The target is a methyl-accepting chemotaxis protein from Alphaproteobacteria, or possibly one domain of it. Its site is a long, almost entirely helical surface, where leucines, isoleucines and valines lie among polar and charged residues.

Target sequence: MSRQELSASLQEISRELEGLRSEIEKVGTVAQQIDAIAKQTNLLALNATIEAARAGEAGKGFAVVAGEVKNLSGQTAAATAEISSVLQSLTKRTQHLGQLVEKAISSV

The starting design is a 92-residue minibinder that meets this site with its first helix.

Starting binder: SNIEEEILEELKEIREEIEFQLALLALELVRIEAKNPKVKKIVAKNPEYQKLIEDIEDFFKNSPDDKEKALELAKRALEFLAKVREELEKNQ

The two are predicted to dock like this:
């Protein structure tokens, strides 16, 4: 591979790395939005349960639905937290690759 | 060069992991939306949507690390989410 071909390849890789950094940030934003939606959905379901309890036999229906709503919110929070942890790792890997590419470009 | 090849391979792996995480997010959004009462009415009318939700639950239970399966399900999930959004907007 010629120096001209290597330099062009490294510059293309540098542009792809900037795109990856942007995509990782967008994925993180989506994960935060999904977590917020899950919490909002849980609140709406709880409110509907409270209204149903006021209309009928209170307590029994509320306890069952509240338990199911709490489990969904917890599962979603755990899933999005795990995704956020992977995204932090990907950010560090992308940052390290960026440093290696910059060093390689400077050497051409 | 060996260094360039290593950089390209790492770039490919990062890209694949990003795609996998996006797929997982799409599947999780379907799980959340499936609990919405308005969405439940739409799903009740469509066996293909019912099957999708079942397949997603099976994926998380039995094969949560299967990237190819996650990507396949995510295509169906995104089509579902787009169709459900369109249907809900018509009823406003």
């Amino acid at each position: 591979m010629s120096r001209q071909e290597l330099s062009a390849s490294l510059q293309e890789i540098s542009r792809e790395l900037e795109g990856l950094r942007s995509e990782i940030e967008k994925v993180g934003t989506v994960a935060q939005q999904i977590d917020a939606i899950a919490k909002q959905t849980n609140l709406l379901a709880l409110n509907a349960t409270i209204e149903a309890a006021r209309a009928g036999e209170a307590g029994k229906g509320f306890a069952v639905v509240a338990g199911e709503v709490k489990n969904l919110s917890g599962q979603t929070a755990a899933a999005t937290a795990e995704i956020s942890s992977v995204l932090q790792s990907l950010t560090k890997r992308t940052q390290h690759l960026g440093q290696l590419v910059e060093k390689a470009i400077s050497s051409v | 060069s060996n260094i360039e090849e290593e950089i390209l391979e790492e770039l490919k792996e990062i890209r694949e992991e990003i795609e996998f995480q996006l797929a997982l997010l799409a599947l999780e959004l379907v799980r959340i939306e499936a609990k919405n009462p308005k969405v439940k009415k739409i799903v009740a009318k469509n066996p293909e949507y019912q099957k999708l939700i079942e397949d997603i639950e099976d994926f998380f239970k039995n094969s949560p690390d299967d990237k190819e399966k996650a990507l396949e399900l995510a295509k169906r999930a995104l089509e579902f989410l787009a169709k459900v959004r369109e249907e809900l907007e018509k009823n406003q």

All structures and effects described here come from computation, and none from experiment. Each variant is built from, and compared with, the best design so far, called the reference.

## Variant 1: E4N

Q: What happens when E4N puts a shorter, neutral side chain near the binder's N-terminus?

A: The variant ranks worse. Glu4 rests against target Met1 and hydrogen-bonds to target Ser9, whereas Asn4 only grazes that area. Farther along, binder Ile32 loses target Ala38. Which loss matters, if either, is unclear.

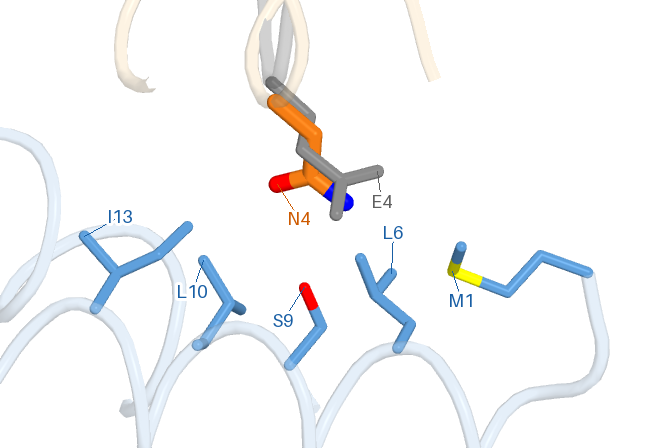
E4N near target Met1, Leu6, Ser9, Leu10 and Ile13, with the old side chain gray, the new one orange and target residues blue. Only one of the repeated predictions is pictured each time, with dashes for its possible hydrogen bonds; the text goes by what most predictions agree on, which may be fewer bonds.

## Variant 2: L22K

Q: How does the binder fare when L22K trades a hydrophobic side chain for a positive one?

A: This change is predicted to improve binding. Lys22 keeps the leucine's contact with target Val27 and adds a salt bridge to target Glu23. Lysine's hydrocarbon stem and charged tip plausibly suit this mixed patch. The gain comes even though binder Glu19 now lies near the like-charged Glu23 and binder Glu4 leaves target Met1. L22K enters the reference.

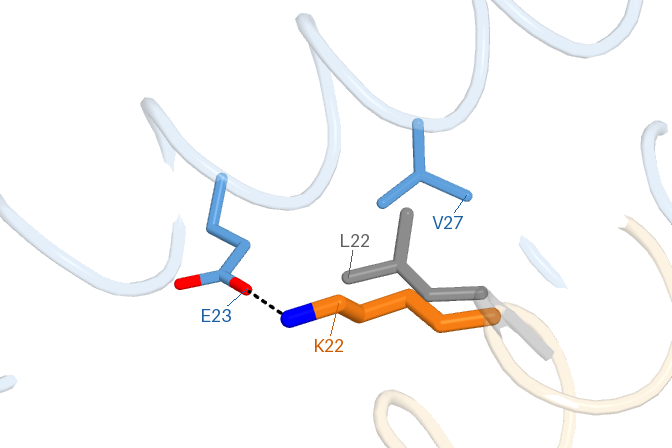
L22K beside target Glu23 and Val27.

## Variant 3: I32Y

Q: What does a larger, aromatic side chain do in I32Y?

A: It is predicted to impair binding. Ile32 lies against target Ile37 and Thr76, and Tyr32 exchanges those contacts for a hydrogen bond to target Thr41. The new bond apparently does not repay the lost packing.

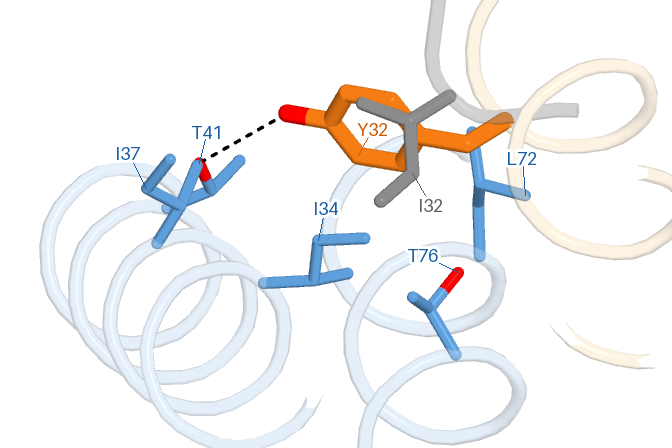
I32Y among target Ile34, Ile37, Thr41, Leu72 and Thr76.

## Variant 4: I7F

Q: I7F keeps the position hydrophobic but enlarges it, so how does it compare?

A: It ranks worse. Ile7 nestles among target Ile13, Leu97 and Val101. Phe7 retains these and also reaches target Leu10, Leu100 and Ala104, so the contacts alone do not explain the result. The rigid ring may simply fit less comfortably.

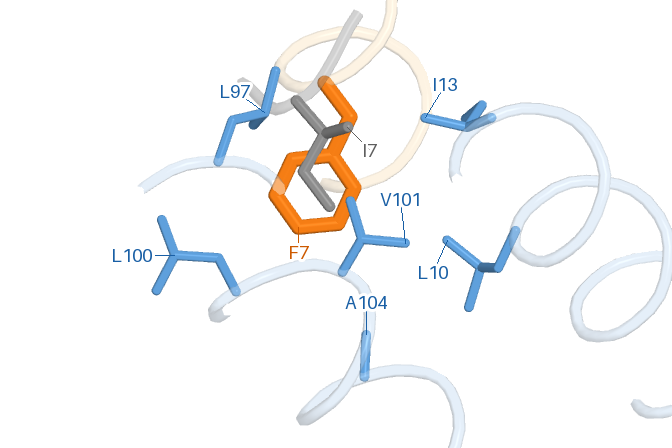
I7F among target Leu10, Ile13, Leu97, Leu100, Val101 and Ala104.

## Variant 5: E4S

Q: What follows when E4S swaps glutamate for a small polar residue?

A: The ranking is essentially unchanged, and the reference stays. In this reference Glu4 contacts target Leu6 and hydrogen-bonds to target Ser9, while Ser4 merely brushes Leu6. That bond therefore looks dispensable, and its loss is unlikely to explain E4N by itself.

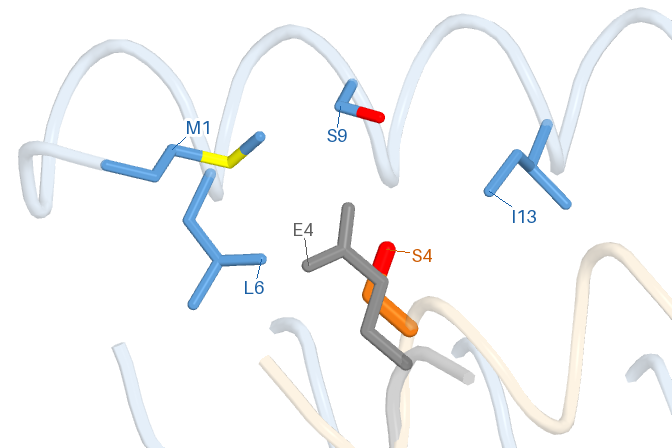
E4S near target Met1, Leu6, Ser9 and Ile13.

## Variant 6: I7R

Q: How does I7R, a change from hydrophobic to charged, turn out?

A: It is predicted to impair binding severely. Ile7 sits among target Ile13, Leu97 and Val101, but with Arg7 the complex cannot be modelled reliably. Burying a charge among these nonpolar side chains, away from water, is probably costly.

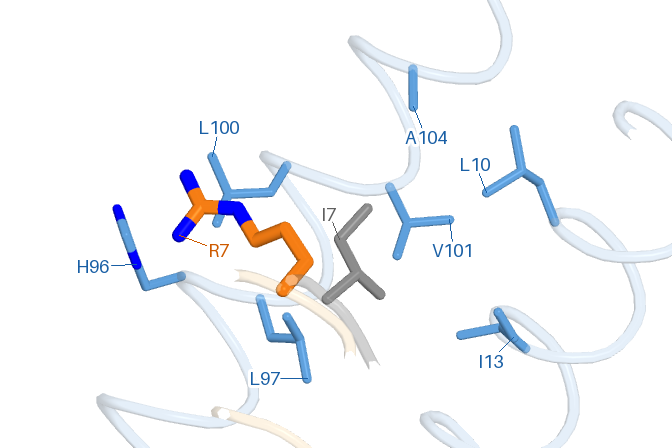
I7R laid onto the reference pose, near target Leu10, Ile13, His96, Leu97 and Val101.

## Variant 7: E4L/I14F

Q: What comes of making two positions more hydrophobic with E4L/I14F?

A: The pair ranks far worse. Leu4 gives up the hydrogen bond to target Ser9 and only skims its neighbours. Ile14 contacts target Arg93, and Phe14 extends this to target Leu20, Thr94 and Leu97. The ring might crowd the interface, but neither change is tested alone.

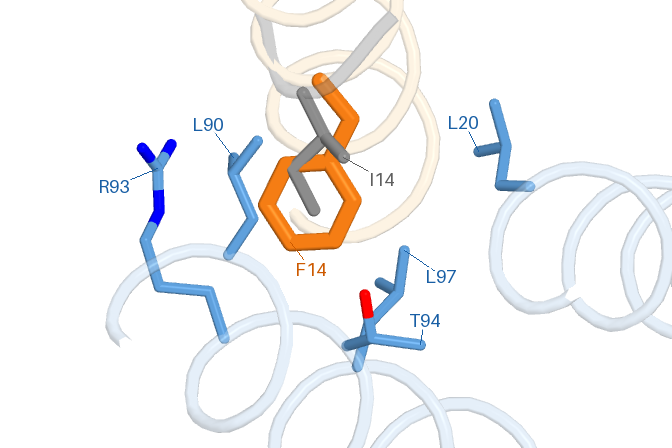
I14F among target Leu20, Leu90, Arg93, Thr94 and Leu97.

## Variant 8: R31N

Q: What is the effect of shortening and neutralizing an arginine with R31N?

A: Predicted binding stays about the same, and the change is not kept. Arg31 hydrogen-bonds to target Gln75, while Asn31 has no consistent partner. This bond seems to add little, perhaps because water can satisfy both groups equally well.

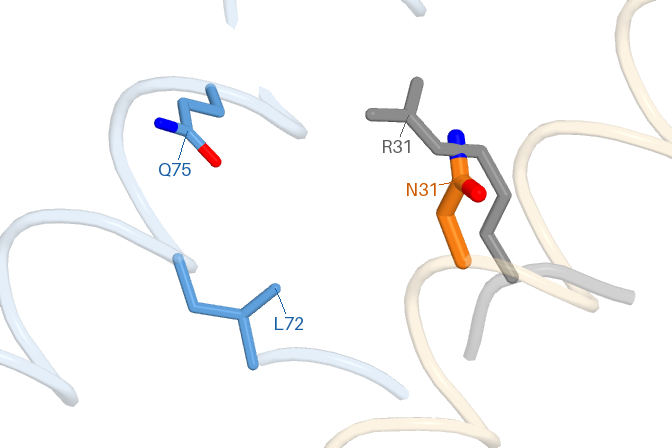
R31N near target Leu72 and Gln75.

## Variant 9: I14N/Q21W

Q: How does I14N/Q21W fare, with one position turning polar and another aromatic?

A: It ranks much worse. In the reference, Ile14 leans on target Arg93, and Gln21 lies along target Ile83, Val86 and Leu87. The variant has no trustworthy placement on the target. Lost nonpolar surface at position 14, excess bulk at position 21, or both could be responsible.

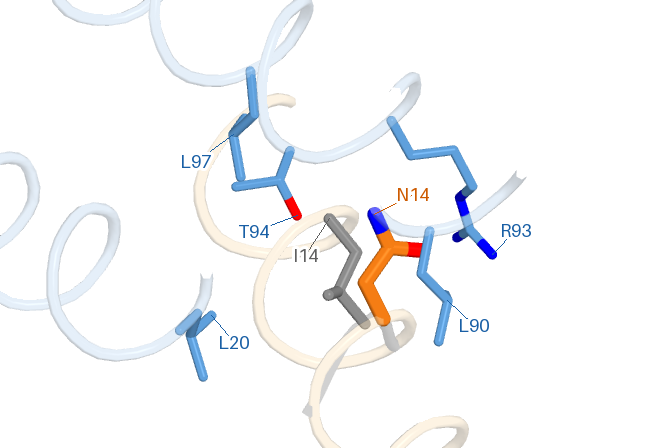
I14N laid onto the reference pose, near target Leu20, Leu90, Arg93, Thr94 and Leu97.

## Variant 10: E10F

Q: What happens when E10F replaces an acid with an aromatic ring?

A: A large loss of binding is predicted. Glu10 forms a salt bridge with target Arg93 and also touches target Leu97. With Phe10, the binding pose becomes uncertain. A ring could cover leucine but cannot supply a negative charge, which suggests that the salt bridge matters.

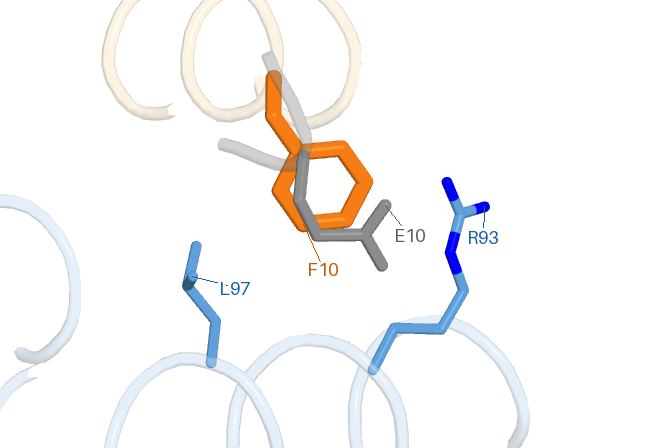
E10F beside target Arg93 and Leu97.

## Variant 11: E17Q/L25F

Q: Where do the seemingly conservative changes E17Q/L25F leave the design?

A: Together they rank far worse. Glu17 lies against target Val86 and Leu90, and Leu25 fits among target Val30, Ala31, Ile34 and Ile83. No dependable complex emerges for the variant. Phe25 may be too large for its space, though the lost charge at position 17 could also contribute.

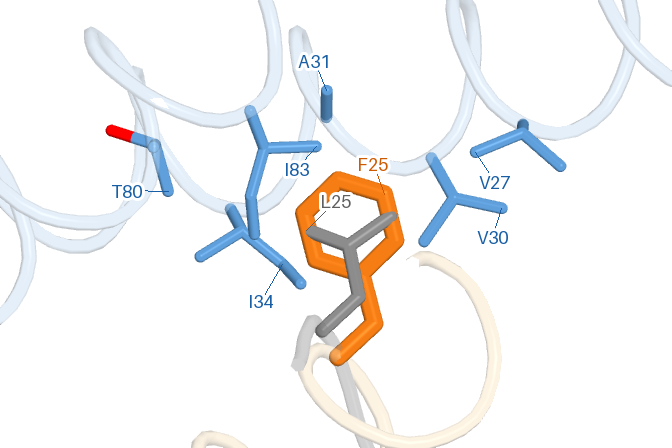
L25F among target Val27, Val30, Ala31, Ile34, Thr80 and Ile83.

## Variant 12: L25N

Q: What does L25N do, making this side chain polar at a similar size?

A: It is predicted to improve binding. Asn25 keeps the leucine's contacts with target Val30, Ala31 and Ile34, lets go of target Ile83, and hydrogen-bonds to the backbone of target Val27. Even a nonpolar patch has polar backbone atoms, and a compact amide seems able to reach one here. L25N joins L22K in the reference.

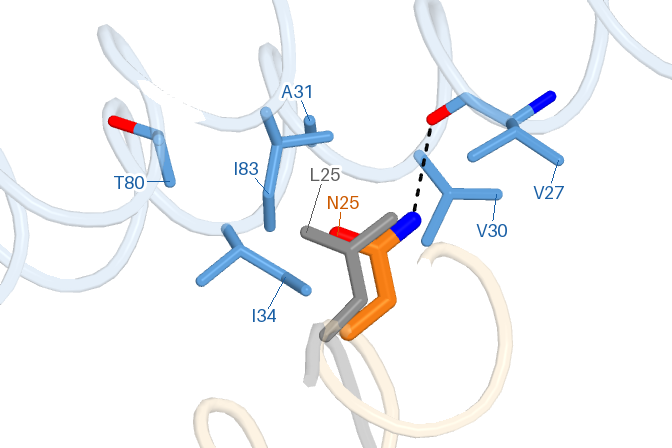
L25N among target Val27, Val30, Ala31, Ile34, Thr80 and Ile83.

## Variant 13: L11R

Q: How does the design respond when L11R turns another leucine into a positive residue?

A: The variant ranks far worse. Leu11 contacts target Glu16, Leu17 and Leu20, and with Arg11 the model finds no convincing arrangement. Although Glu16 offers an opposite charge, covering the target's leucines is probably this position's main job.

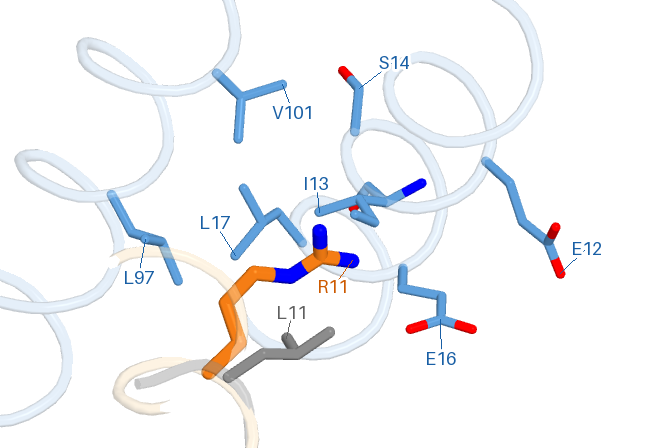
L11R laid onto the reference pose, near target Glu12, Ile13, Glu16, Leu17 and Leu97.

## Variant 14: E13P

Q: What results from introducing proline with E13P?

A: The change is predicted to impair binding greatly. Glu13 forms a salt bridge with target Arg93, whereas Pro13 makes no lasting contact, and binder Ile32 also loses target Ala38. Proline lacks the backbone NH that a helix relies on, so helix distortion may compound the missing charge.

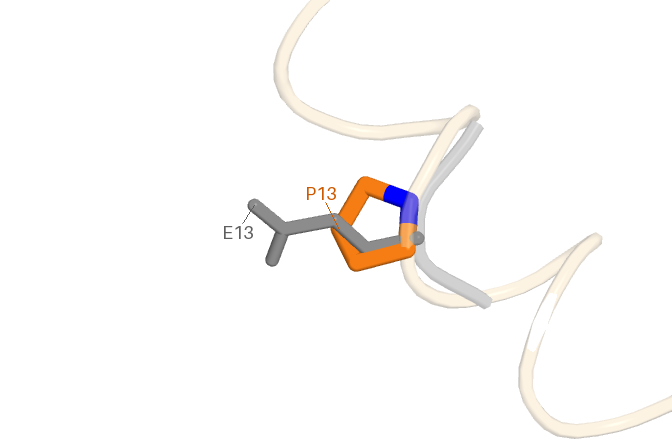
E13P with the old binder laid onto the new pose, and no target residue close enough to draw.

## Variant 15: E17D/I18R

Q: How does E17D/I18R rank, with a shorter acid next to a new arginine?

A: It ranks much worse. In the reference, Glu17 meets target Val86 and Leu90, while Ile18 meets target Leu20 and Ile24. The variant's position on the target cannot be established with confidence. Arg18 would bring charge onto a hydrophobic patch and Asp17 has less reach, but their effects cannot be separated.

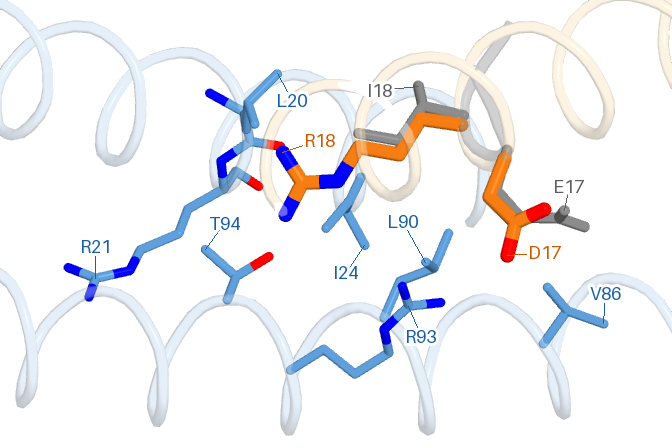
E17D/I18R laid onto the reference pose, near target Leu20, Arg21, Ile24, Val86, Leu90 and Arg93.

## Variant 16: N25W/R31Y

Q: What do the two aromatic residues of N25W/R31Y bring?

A: They are predicted to impair binding sharply. Asn25 bonds to the backbone of target Val27, and Arg31 contacts target Leu72 and Gln75. No reliable pose remains after the changes. Since position 31 tolerates asparagine, the bulky Trp25 is the likelier cause, although Tyr31 is not tested alone.

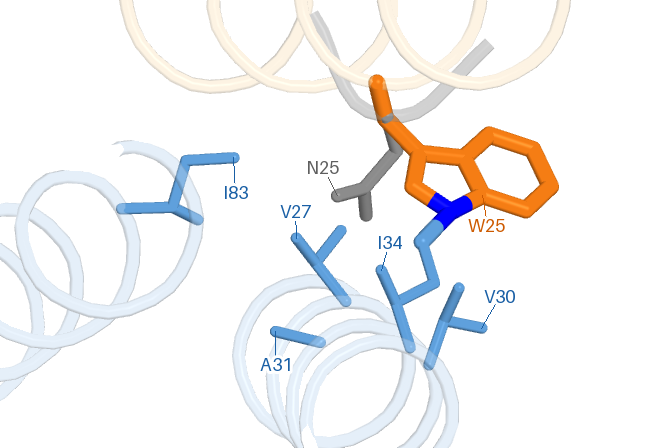
N25W among target Val27, Val30, Ala31, Ile34 and Ile83.

## Variant 17: N25H

Q: How does a smaller, polar ring compare in N25H?

A: This variant ranks far worse. His25 touches target Val27, Val30, Ala31, Ile34 and Ile83 but lacks the asparagine's backbone hydrogen bond. Binder Pro37 newly meets target Leu44, Ala45 and Ala48, while binder Gln21 loses target Leu87 and binder Leu24 loses target Ile83. Leucine works at position 25 without that bond, so the ring's shape, perhaps by shifting the binder, is the more plausible problem.

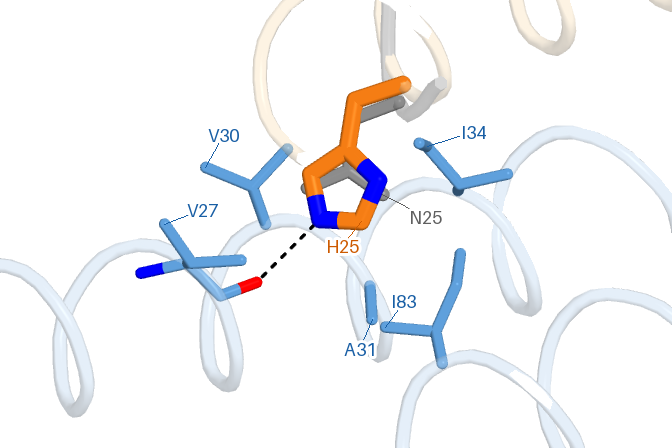
N25H among target Val27, Val30, Ala31, Ile34 and Ile83.

## Variant 18: I18F/K35A

Q: What happens when I18F/K35A enlarges one side chain and trims another?

A: The pair is predicted to improve binding. Phe18 keeps the isoleucine's contacts with target Leu20 and Ile24 and spreads to target Glu23, Val27 and Leu87. Lys35 rests on target Leu72, whereas Ala35 only grazes it and target Val69.

Elsewhere, binder Arg15 gains a salt bridge to target Glu23, binder Leu11 loses target Leu20, and binder Asn25 loses target Val30 and Ile34. The ring may fill spare hydrophobic space, but neither change can be credited alone. Both enter the reference.

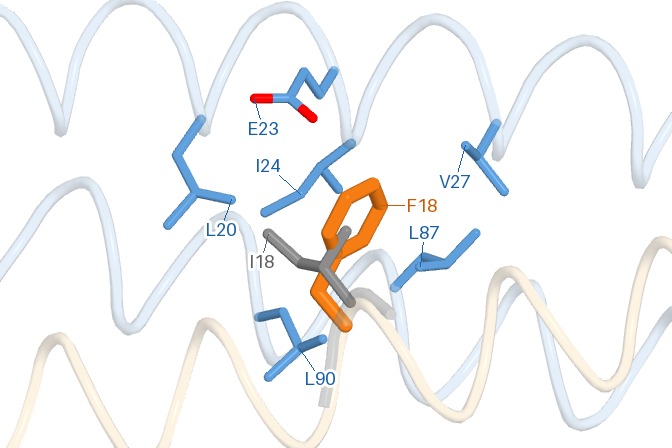
I18F among target Leu20, Glu23, Ile24, Val27, Leu87 and Leu90.

## Variant 19: E10K

Q: What does reversing a charge with E10K do?

A: The variant ranks far worse. Glu10 pairs with target Arg93 and touches target Leu97, but Lys10 holds no stable contact. Binder Glu13 also loses its salt bridge to Arg93, and binder Leu11 loses target Glu16. Repulsion from Arg93 is a likely factor, and together with E10F this points to a need for an acid here.

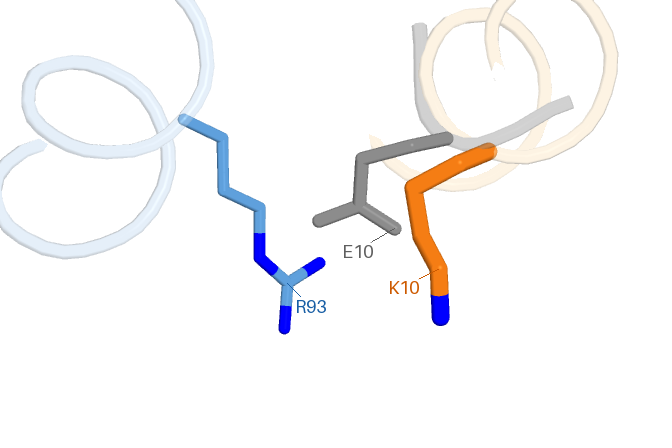
E10K near target Arg93, with the old binder laid onto the new pose.

## What the target wants from a binder

The best design overall is variant 18, carrying I18F/L22K/L25N/K35A. It ranks far better than the start, and its interface is predicted with confidence.

Final binder: SNIEEEILEELKEIREEFEFQKALNALELVRIEAANPKVKKIVAKNPEYQKLIEDIEDFFKNSPDDKEKALELAKRALEFLAKVREELEKNQ

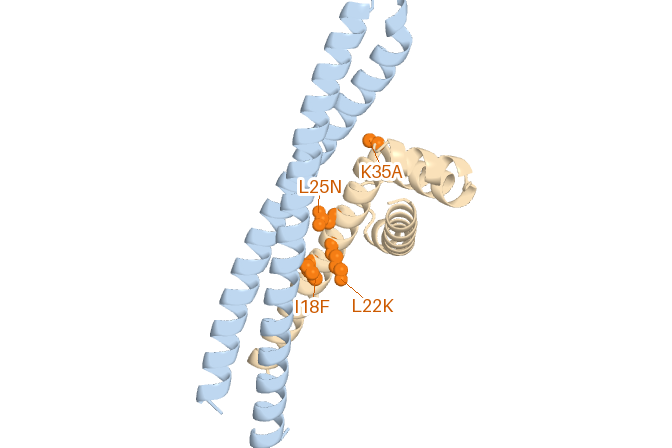
The whole final complex, with the target pale blue, the binder pale orange and side chains that differ from the start as orange spheres.

The predictions favor a helix that lays hydrophobic side chains along the target's nonpolar stripe. Binder Ile7 covers target Ile13, Leu97 and Val101, binder Leu11 covers target Leu17, and binder Ile32 sits by target Ile37 and Ala38. Binder Ile14 near target Leu90, and Phe18 among target Leu20, Ile24 and Leu87, complete the stripe, though these two positions are tested only in paired changes.

Beside that stripe, the predictions favor complementary polar groups. Binder Glu10 and Glu13 pair with target Arg93, and binder Arg15 pairs with target Glu16 and Glu23. Lysine is preferred to leucine at binder position 22, although the final model keeps only its contact with target Val27. Position 25 does best with a compact asparagine that bonds to the backbone of that valine. The hydrogen bonds from binder positions 4 and 31 appear optional.

The predictions argue against arginine at binder positions 7 and 11, rings at 7, 25 and 32, loss of the acid at 10, and proline within the binding helix. On this target, a side chain's shape and chemistry appear to matter more than how many residues it touches.